# Substitutions in a minibinder against a Streptomyces DUF721 domain-containing protein

Target sequence (possibly one domain of the protein): MGGVMGRWPQIVGDDLANHCVPLRYDEDPAARVLTVSCDSTAWATQLRLLAPQLVARLNADLGQGTVRMIKVVGPGARSAGSGRCGRPAARGPATPTAEALLSPGR

Starting binder, 68 residues: DRIKKMKEEIEELAKKNPKLREYAEIFKIVVDFILKTGKEQGKSEEEIEELVEKRHEAILKFIEEALS

Backbone model:
Amino acid sequence: MGGVMGRWPQIVGDDLANHCVPLRYDEDPAARVLTVSCDSTAWATQLRLLAPQLVARLNADLGQGTVRMIKVVGPGARSAGSGRCGRPAARGPATPTAEALLSPGR
Amino acid sequence: DRIKKMKEEIEELAKKNPKLREYAEIFKIVVDFILKTGKEQGKSEEEIEELVEKRHEAILKFIEEALS
Repeated sequence: MGGVMGRWPQIVGDDLANHCVPLRYDEDPAARVLTVSCDSTAWATQLRLLAPQLVARLNADLGQGTVRMIKVVGPGARSAGSGRCGRPAARGPATPTAEALLSPGR
Repeated sequence: DRIKKMKEEIEELAKKNPKLREYAEIFKIVVDFILKTGKEQGKSEEEIEELVEKRHEAILKFIEEALS
């Protein structure tokens, strides 16, 4: 959490960090997936191609085996990231809230 | 220097076609990343150049698609 997310610009460089930002890191040992958001589809496409080098660089800095995979999402993925935040009402248009309103398992 | 020539080639394309400016910026940044990380990891100049060449080829392909 603090490792990859807190050191992103130092690891990848300020230039790349200005165009691509980490959204989340799943530290589950079976997953170890870093999700990255990019400014445009062109950036997302190129970052996907760069992913092996990114993984190697991240692991060189953070320790081998830290990141297994990088998942790249394009512009706009930020808005869909974690869904509702703070309150049940933080849902999209069909807010699963209202319609899929919480409960029983909300 | 082959890397410098590849950067210049893409920069020249971007001067002629504004749609390609984003691709030129991406290539520059990606190449700098490969150079920095390759040197830090002790990769040979040949290994670094090969990685850059692969990215150069890939981005040229996307440029061709963008222009077609």

The site was largely helical, with nonpolar target residues such as L16, W43 and L50 alongside polar Q46, Q53 and R57. The binder faced it with helices 2 and 3. All structures and binding effects here were computed rather than measured, and may be mistaken. Each step began from the running best and was compared with it.

## Step 1

I26F replaced a helix 2 residue lying against target A42, W43 and Q46, and I59V shortened a helix 3 residue touching target Q46. Predicted affinity was lower, so the starting design stayed. F26 lost target A42 and V59 only grazed Q46; either loss might have mattered.

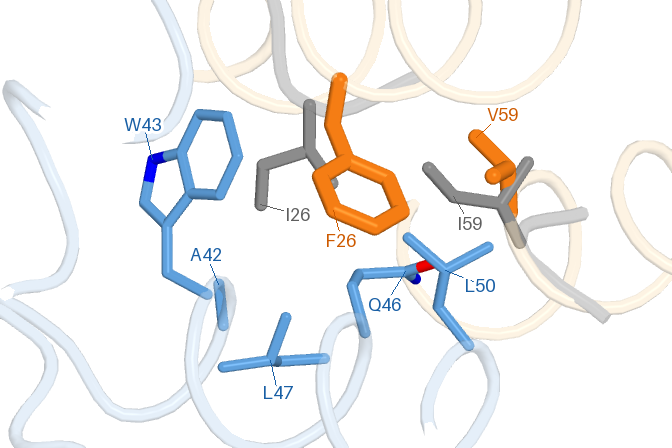
I26F and I59V near target A42, W43 and Q46, with old side chains gray, new ones orange and target residues blue. Only one of the repeated predictions is pictured each time, with dashes for its possible hydrogen bonds; only those that persist from model to model count as bonds in the text.

## Step 2

I26K put lysine in place of the same isoleucine, beside target A42, W43 and Q46. It was predicted to weaken binding greatly and was dropped. The lysine could not be placed reliably; burying a charge there was plausibly costly.

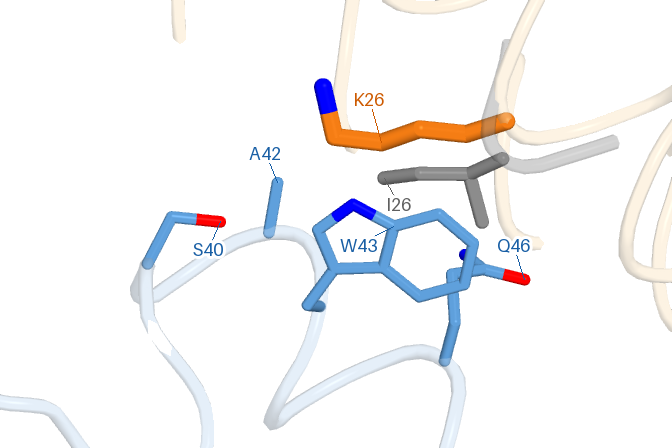
I26K near target A42, W43 and Q46.

## Step 3

R55S removed a helix 3 arginine that hydrogen-bonded to the backbone of target L49. Predicted affinity was much higher, making this the running best.

S55 hydrogen-bonded to target Q46 through both backbone and side chain. Binder V30 gained contact with target Q46, and binder Q41 and L51 with target Q53. Meanwhile, binder E22, E25 and I26 let go of target S40, H19 and A42, respectively. The small serine probably let the helices settle into a better fit.

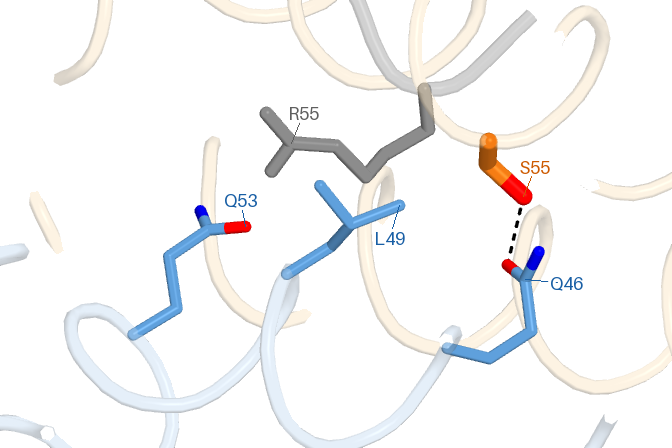
R55S near target Q46, L49 and Q53.

## Step 4

Q41M replaced a helix 2 glutamine that touched target A56 and hydrogen-bonded to the Q53 backbone; S55R removed the serine bonded to target Q46. The pair was expected to reduce affinity sharply and was discarded. M41 lay against target A56 and R57, while R55 returned to target L49. Several starting contacts reappeared, suggesting that the previous rearrangement had been undone.

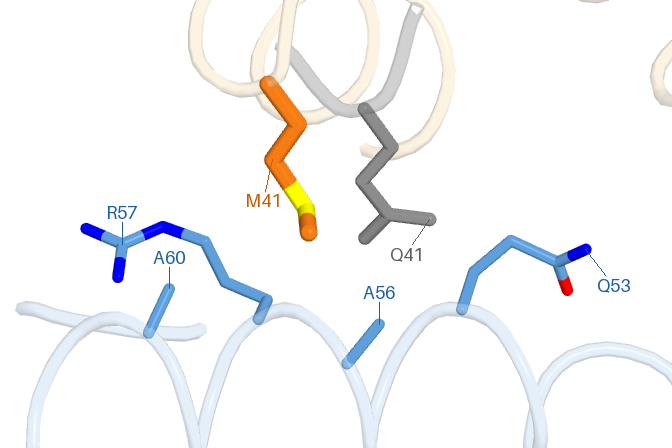
Q41M near target Q53, A56 and R57.

## Step 5

F33H and I34V altered helix 2, where F33 nestled among target V12, L16, L50 and L54, and I34 met target L50. They were predicted to weaken binding and were not kept. H33 hydrogen-bonded to the target V12 backbone but lost L54, and V34 scarcely reached the target. The new bond apparently could not offset poorer hydrophobic packing.

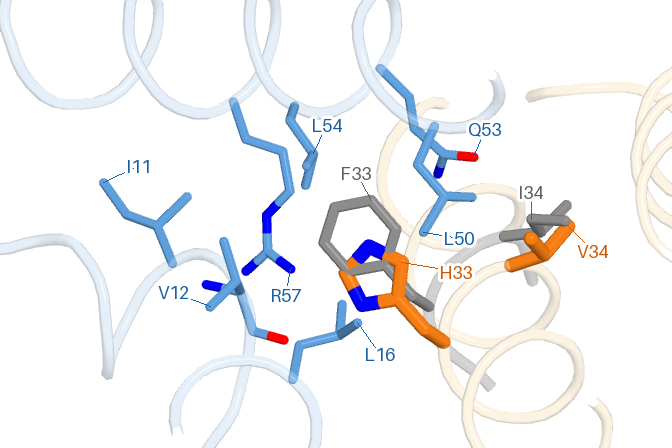
F33H and I34V near target V12, L16, L50 and L54.

## Step 6

Q41N, I59G and F62G shortened residues contacting, respectively, target Q53 and A56, target Q46, and target T41, A42 and T45. Predicted affinity was far lower, and the running best stood. Little contact survived at these positions, and the flexible glycines may also have destabilized helix 3.

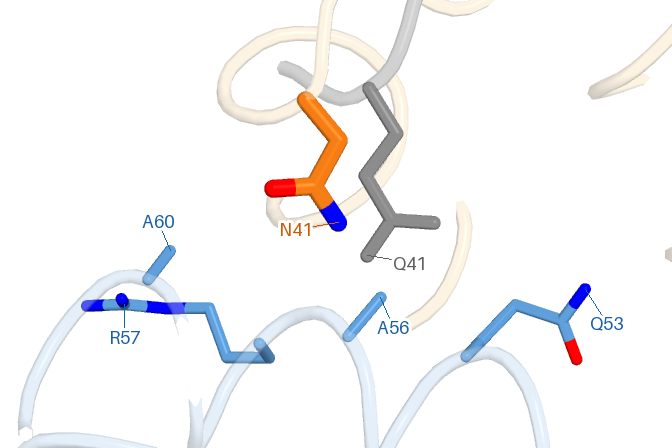
Q41N near target Q53 and A56.

## Step 7

K36S removed a positive charge on helix 2 close to target R57, while E45R changed a helix 3 residue without steady target contact. The pair was expected to enhance affinity and was carried forward. S36 hydrogen-bonded to target R57, binder V30 gained target W43, and R45 found no partner. Trading repulsion for a hydrogen bond was a plausible explanation, although neither substitution was tested alone.

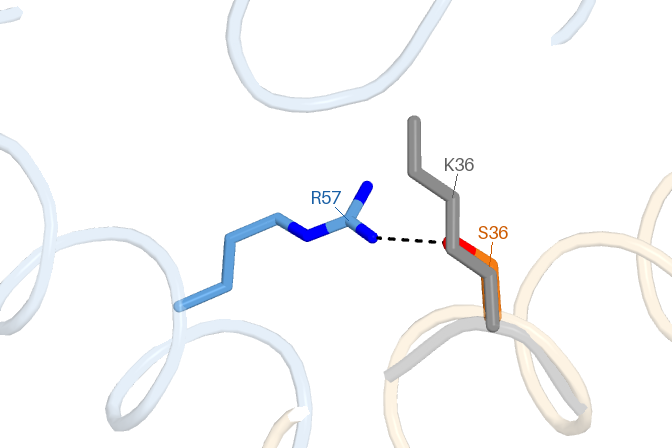
K36S near target R57.

## Step 8

K4R in helix 1 and D32N in helix 2 replaced residues with no lasting hold on the target. Predicted affinity was about the same, and neither was adopted. The new side chains also stayed unengaged.

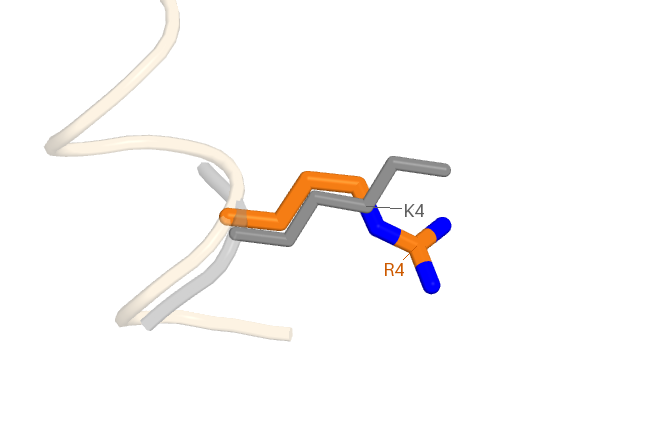
K4R, with no target residue close enough to draw.

## Step 9

V30P and T37A fell in helix 2, where V30 touched target W43, Q46 and L50, and T37 touched target Q53 and R57. The combination was predicted to be severely damaging and was rejected. P30 lost target L50, A37 lost target R57, and binder F33 lost target L16. Proline lacks the backbone hydrogen that helices rely on, so it may have distorted this one.

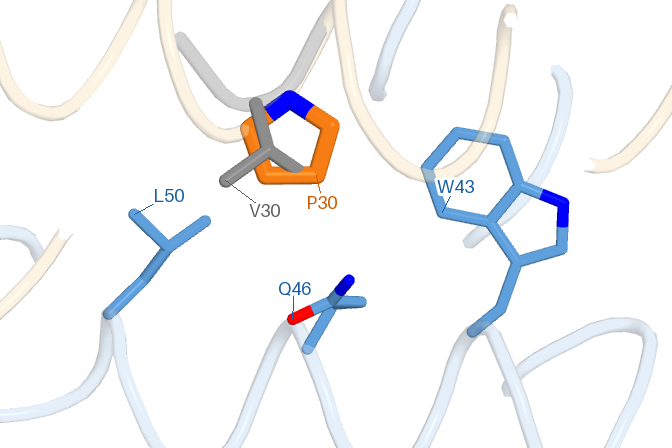
V30P near target W43, Q46 and L50.

## Step 10

D32N, now alone, neutralized an aspartate that had no steady target partner. It was predicted to be tolerated, with little change, and the running best stayed. N32 found no partner either, suggesting that this charge mattered little.

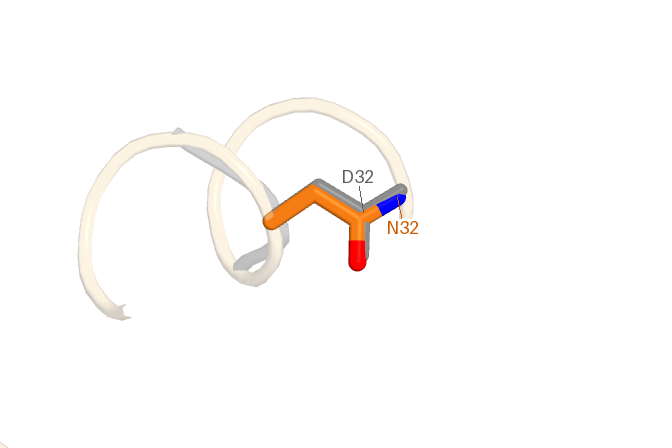
D32N, with no target residue near enough to show.

## Step 11

D1S at the binder's N-terminus came with K4R and K15R in helix 1; none of the old residues steadily touched the target. Predicted affinity was higher, and all three joined the running best. Their replacements also lay off the interface, so contacts did not explain the gain.

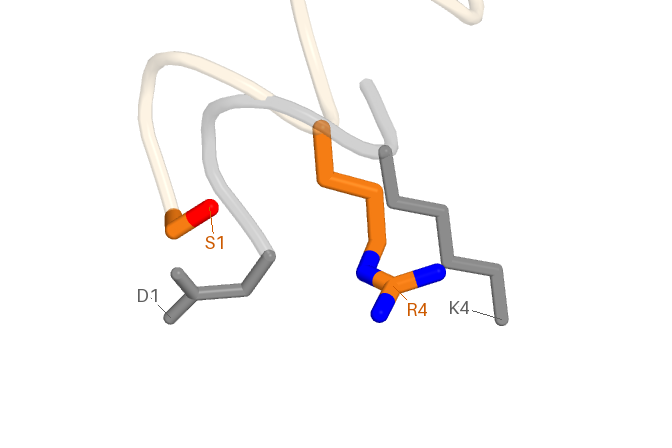
D1S and K4R, with no target residue within drawing range.

## Step 12

I34L reshaped a side chain resting on target L50, and F62M removed a ring covering target T41, A42 and T45. Together they were expected to reduce affinity and were set aside. L34 added target Q53, but M62 lost target T41, and binder V30 and T37 lost target W43 and Q53, respectively. Either the missing ring or shifted helix 2 packing could have been responsible.

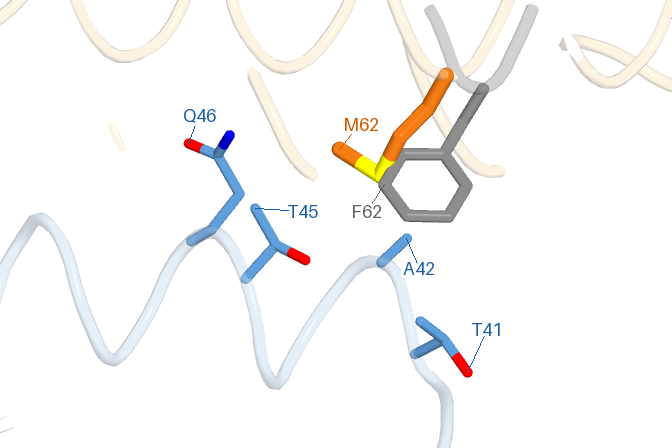
F62M near target T41, A42 and T45.

## Step 13

I26N, Q41V and K43R came together. I26 had touched target W43, Q41 had engaged target Q53 and A56, and loop residue K43 had brushed target Q53. Predicted affinity hardly moved, leaving the running best in place.

N26 kept target W43 and hydrogen-bonded to Q46, V41 met target A56 and R57, and R43 leaned on target Q53. Binder I34 and T37 gained hydrogen bonds to target Q53, while binder S36 and E40 lost their polar links to target R57. Gains and losses may have cancelled.

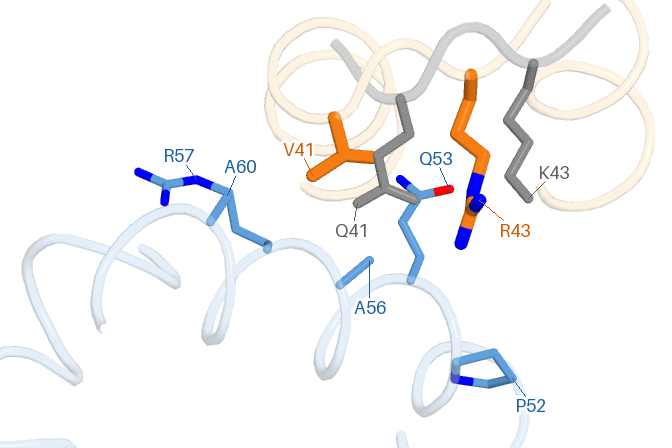
Q41V and K43R near target Q53, A56 and R57.

## Step 14

I26L and Q41Y revisited the contacts with target W43, Q53 and A56, while I29N replaced a helix 2 residue against target D15, L16 and W43. The set was predicted to weaken binding greatly and was abandoned. L26 and Y41 both widened their contacts, with Y41 hydrogen-bonding to the target backbone at A56 and R57, but N29 lost target L16. That hydrophobic loss may have outweighed the additions, though it was not isolated.

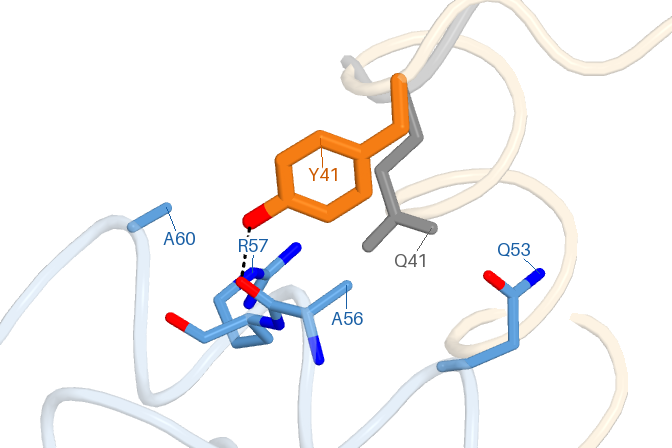
Q41Y near target A56, R57 and A60.

## Step 15

A58V enlarged a helix 3 residue skimming target T45, Q46 and L49, and I59A trimmed its neighbor, which rested on target Q46. Expected affinity was essentially unchanged, and the pair was not retained. V58 settled against target T45 and Q46, perhaps compensating as A59 nearly lost contact.

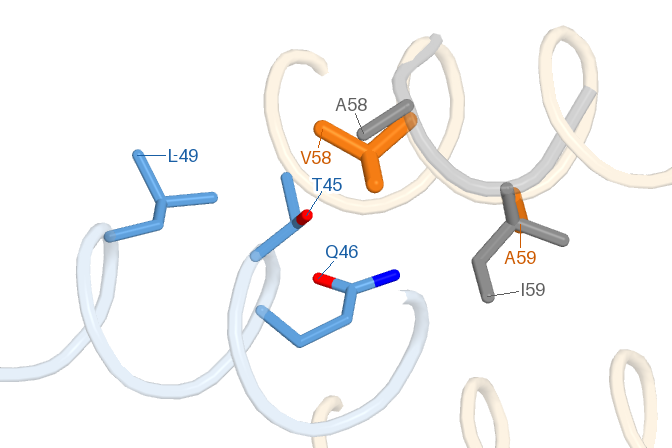
A58V and I59A near target T45, Q46 and L49.

## Step 16

K43H changed the loop lysine that grazed target Q53. Predicted affinity remained similar, so the running best was kept. Histidine made equally faint contact, consistent with a peripheral position.

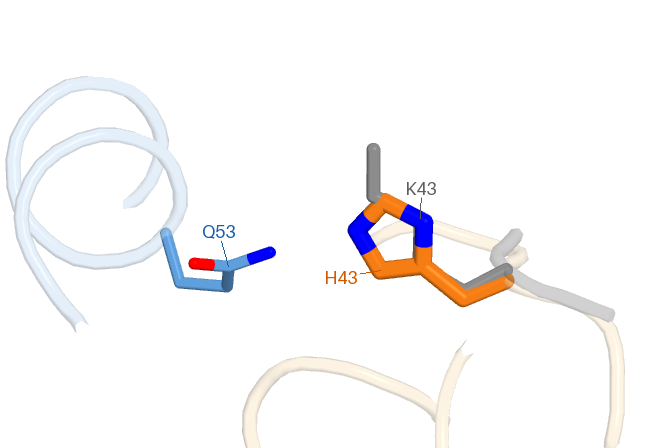
K43H near target Q53.

## Step 17

F33Y added a hydroxyl to the ring among target L16, L50 and L54; E40D shortened the helix 2 residue salt-bridged to target R57; and A58G removed a methyl near target T45, Q46 and L49. Predicted affinity was much lower, and none was kept. Y33 held its contacts and added target V12, but D40 lost the salt bridge and binder S36 its hydrogen bond to target R57. Those losses, a buried hydroxyl or a helix loosened by glycine could each have contributed.

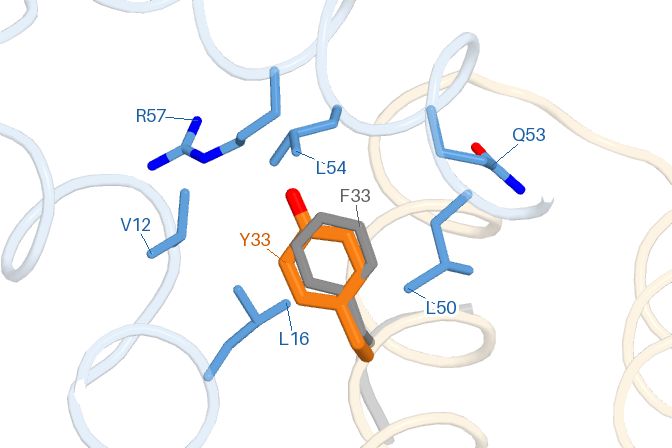
F33Y near target V12, L16, L50 and L54.

## The overall best design

The best design came from step 11: SRIRKMKEEIEELARKNPKLREYAEIFKIVVDFILSTGKEQGKSREEIEELVEKSHEAILKFIEEALS

It carried D1S, K4R, K15R, K36S, E45R and R55S. Its interface was modelled with confidence, and its predicted affinity was far higher than the starting design's.

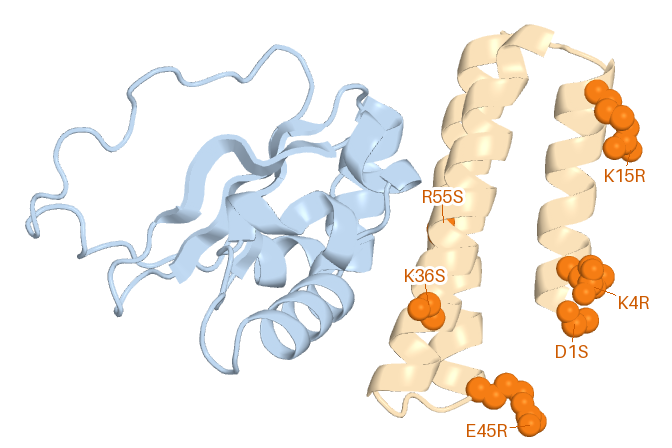
The final complex, with the target pale blue, the binder pale orange and side chains differing from the start as orange spheres.

## What the predictions favored

The predictions favored a hydrophobic face on helix 2, with binder I29, V30, F33 and I34 covering target L16, W43, L50 and L54. Binder I26 adjoined target W43; neutral asparagine was tolerated there in one combination, whereas lysine alone was not. Beside target R57, the favored arrangement was a small, uncharged hydrogen-bonding residue at binder position 36 and a glutamate at 40, with binder Q41 bonded to the target Q53 backbone.

On helix 3, serine at 55, bonded to target Q46, gave the clearest predicted gain, and the best design kept aromatic F62 over target T41, A42 and T45.

The predictions disfavored arginine at binder position 55. On the less certain evidence of combined substitutions, they also disfavored proline or glycine in the contacting helices, more polar residues at 29 and 33, a shorter acid at 40, and loss of the ring at 62.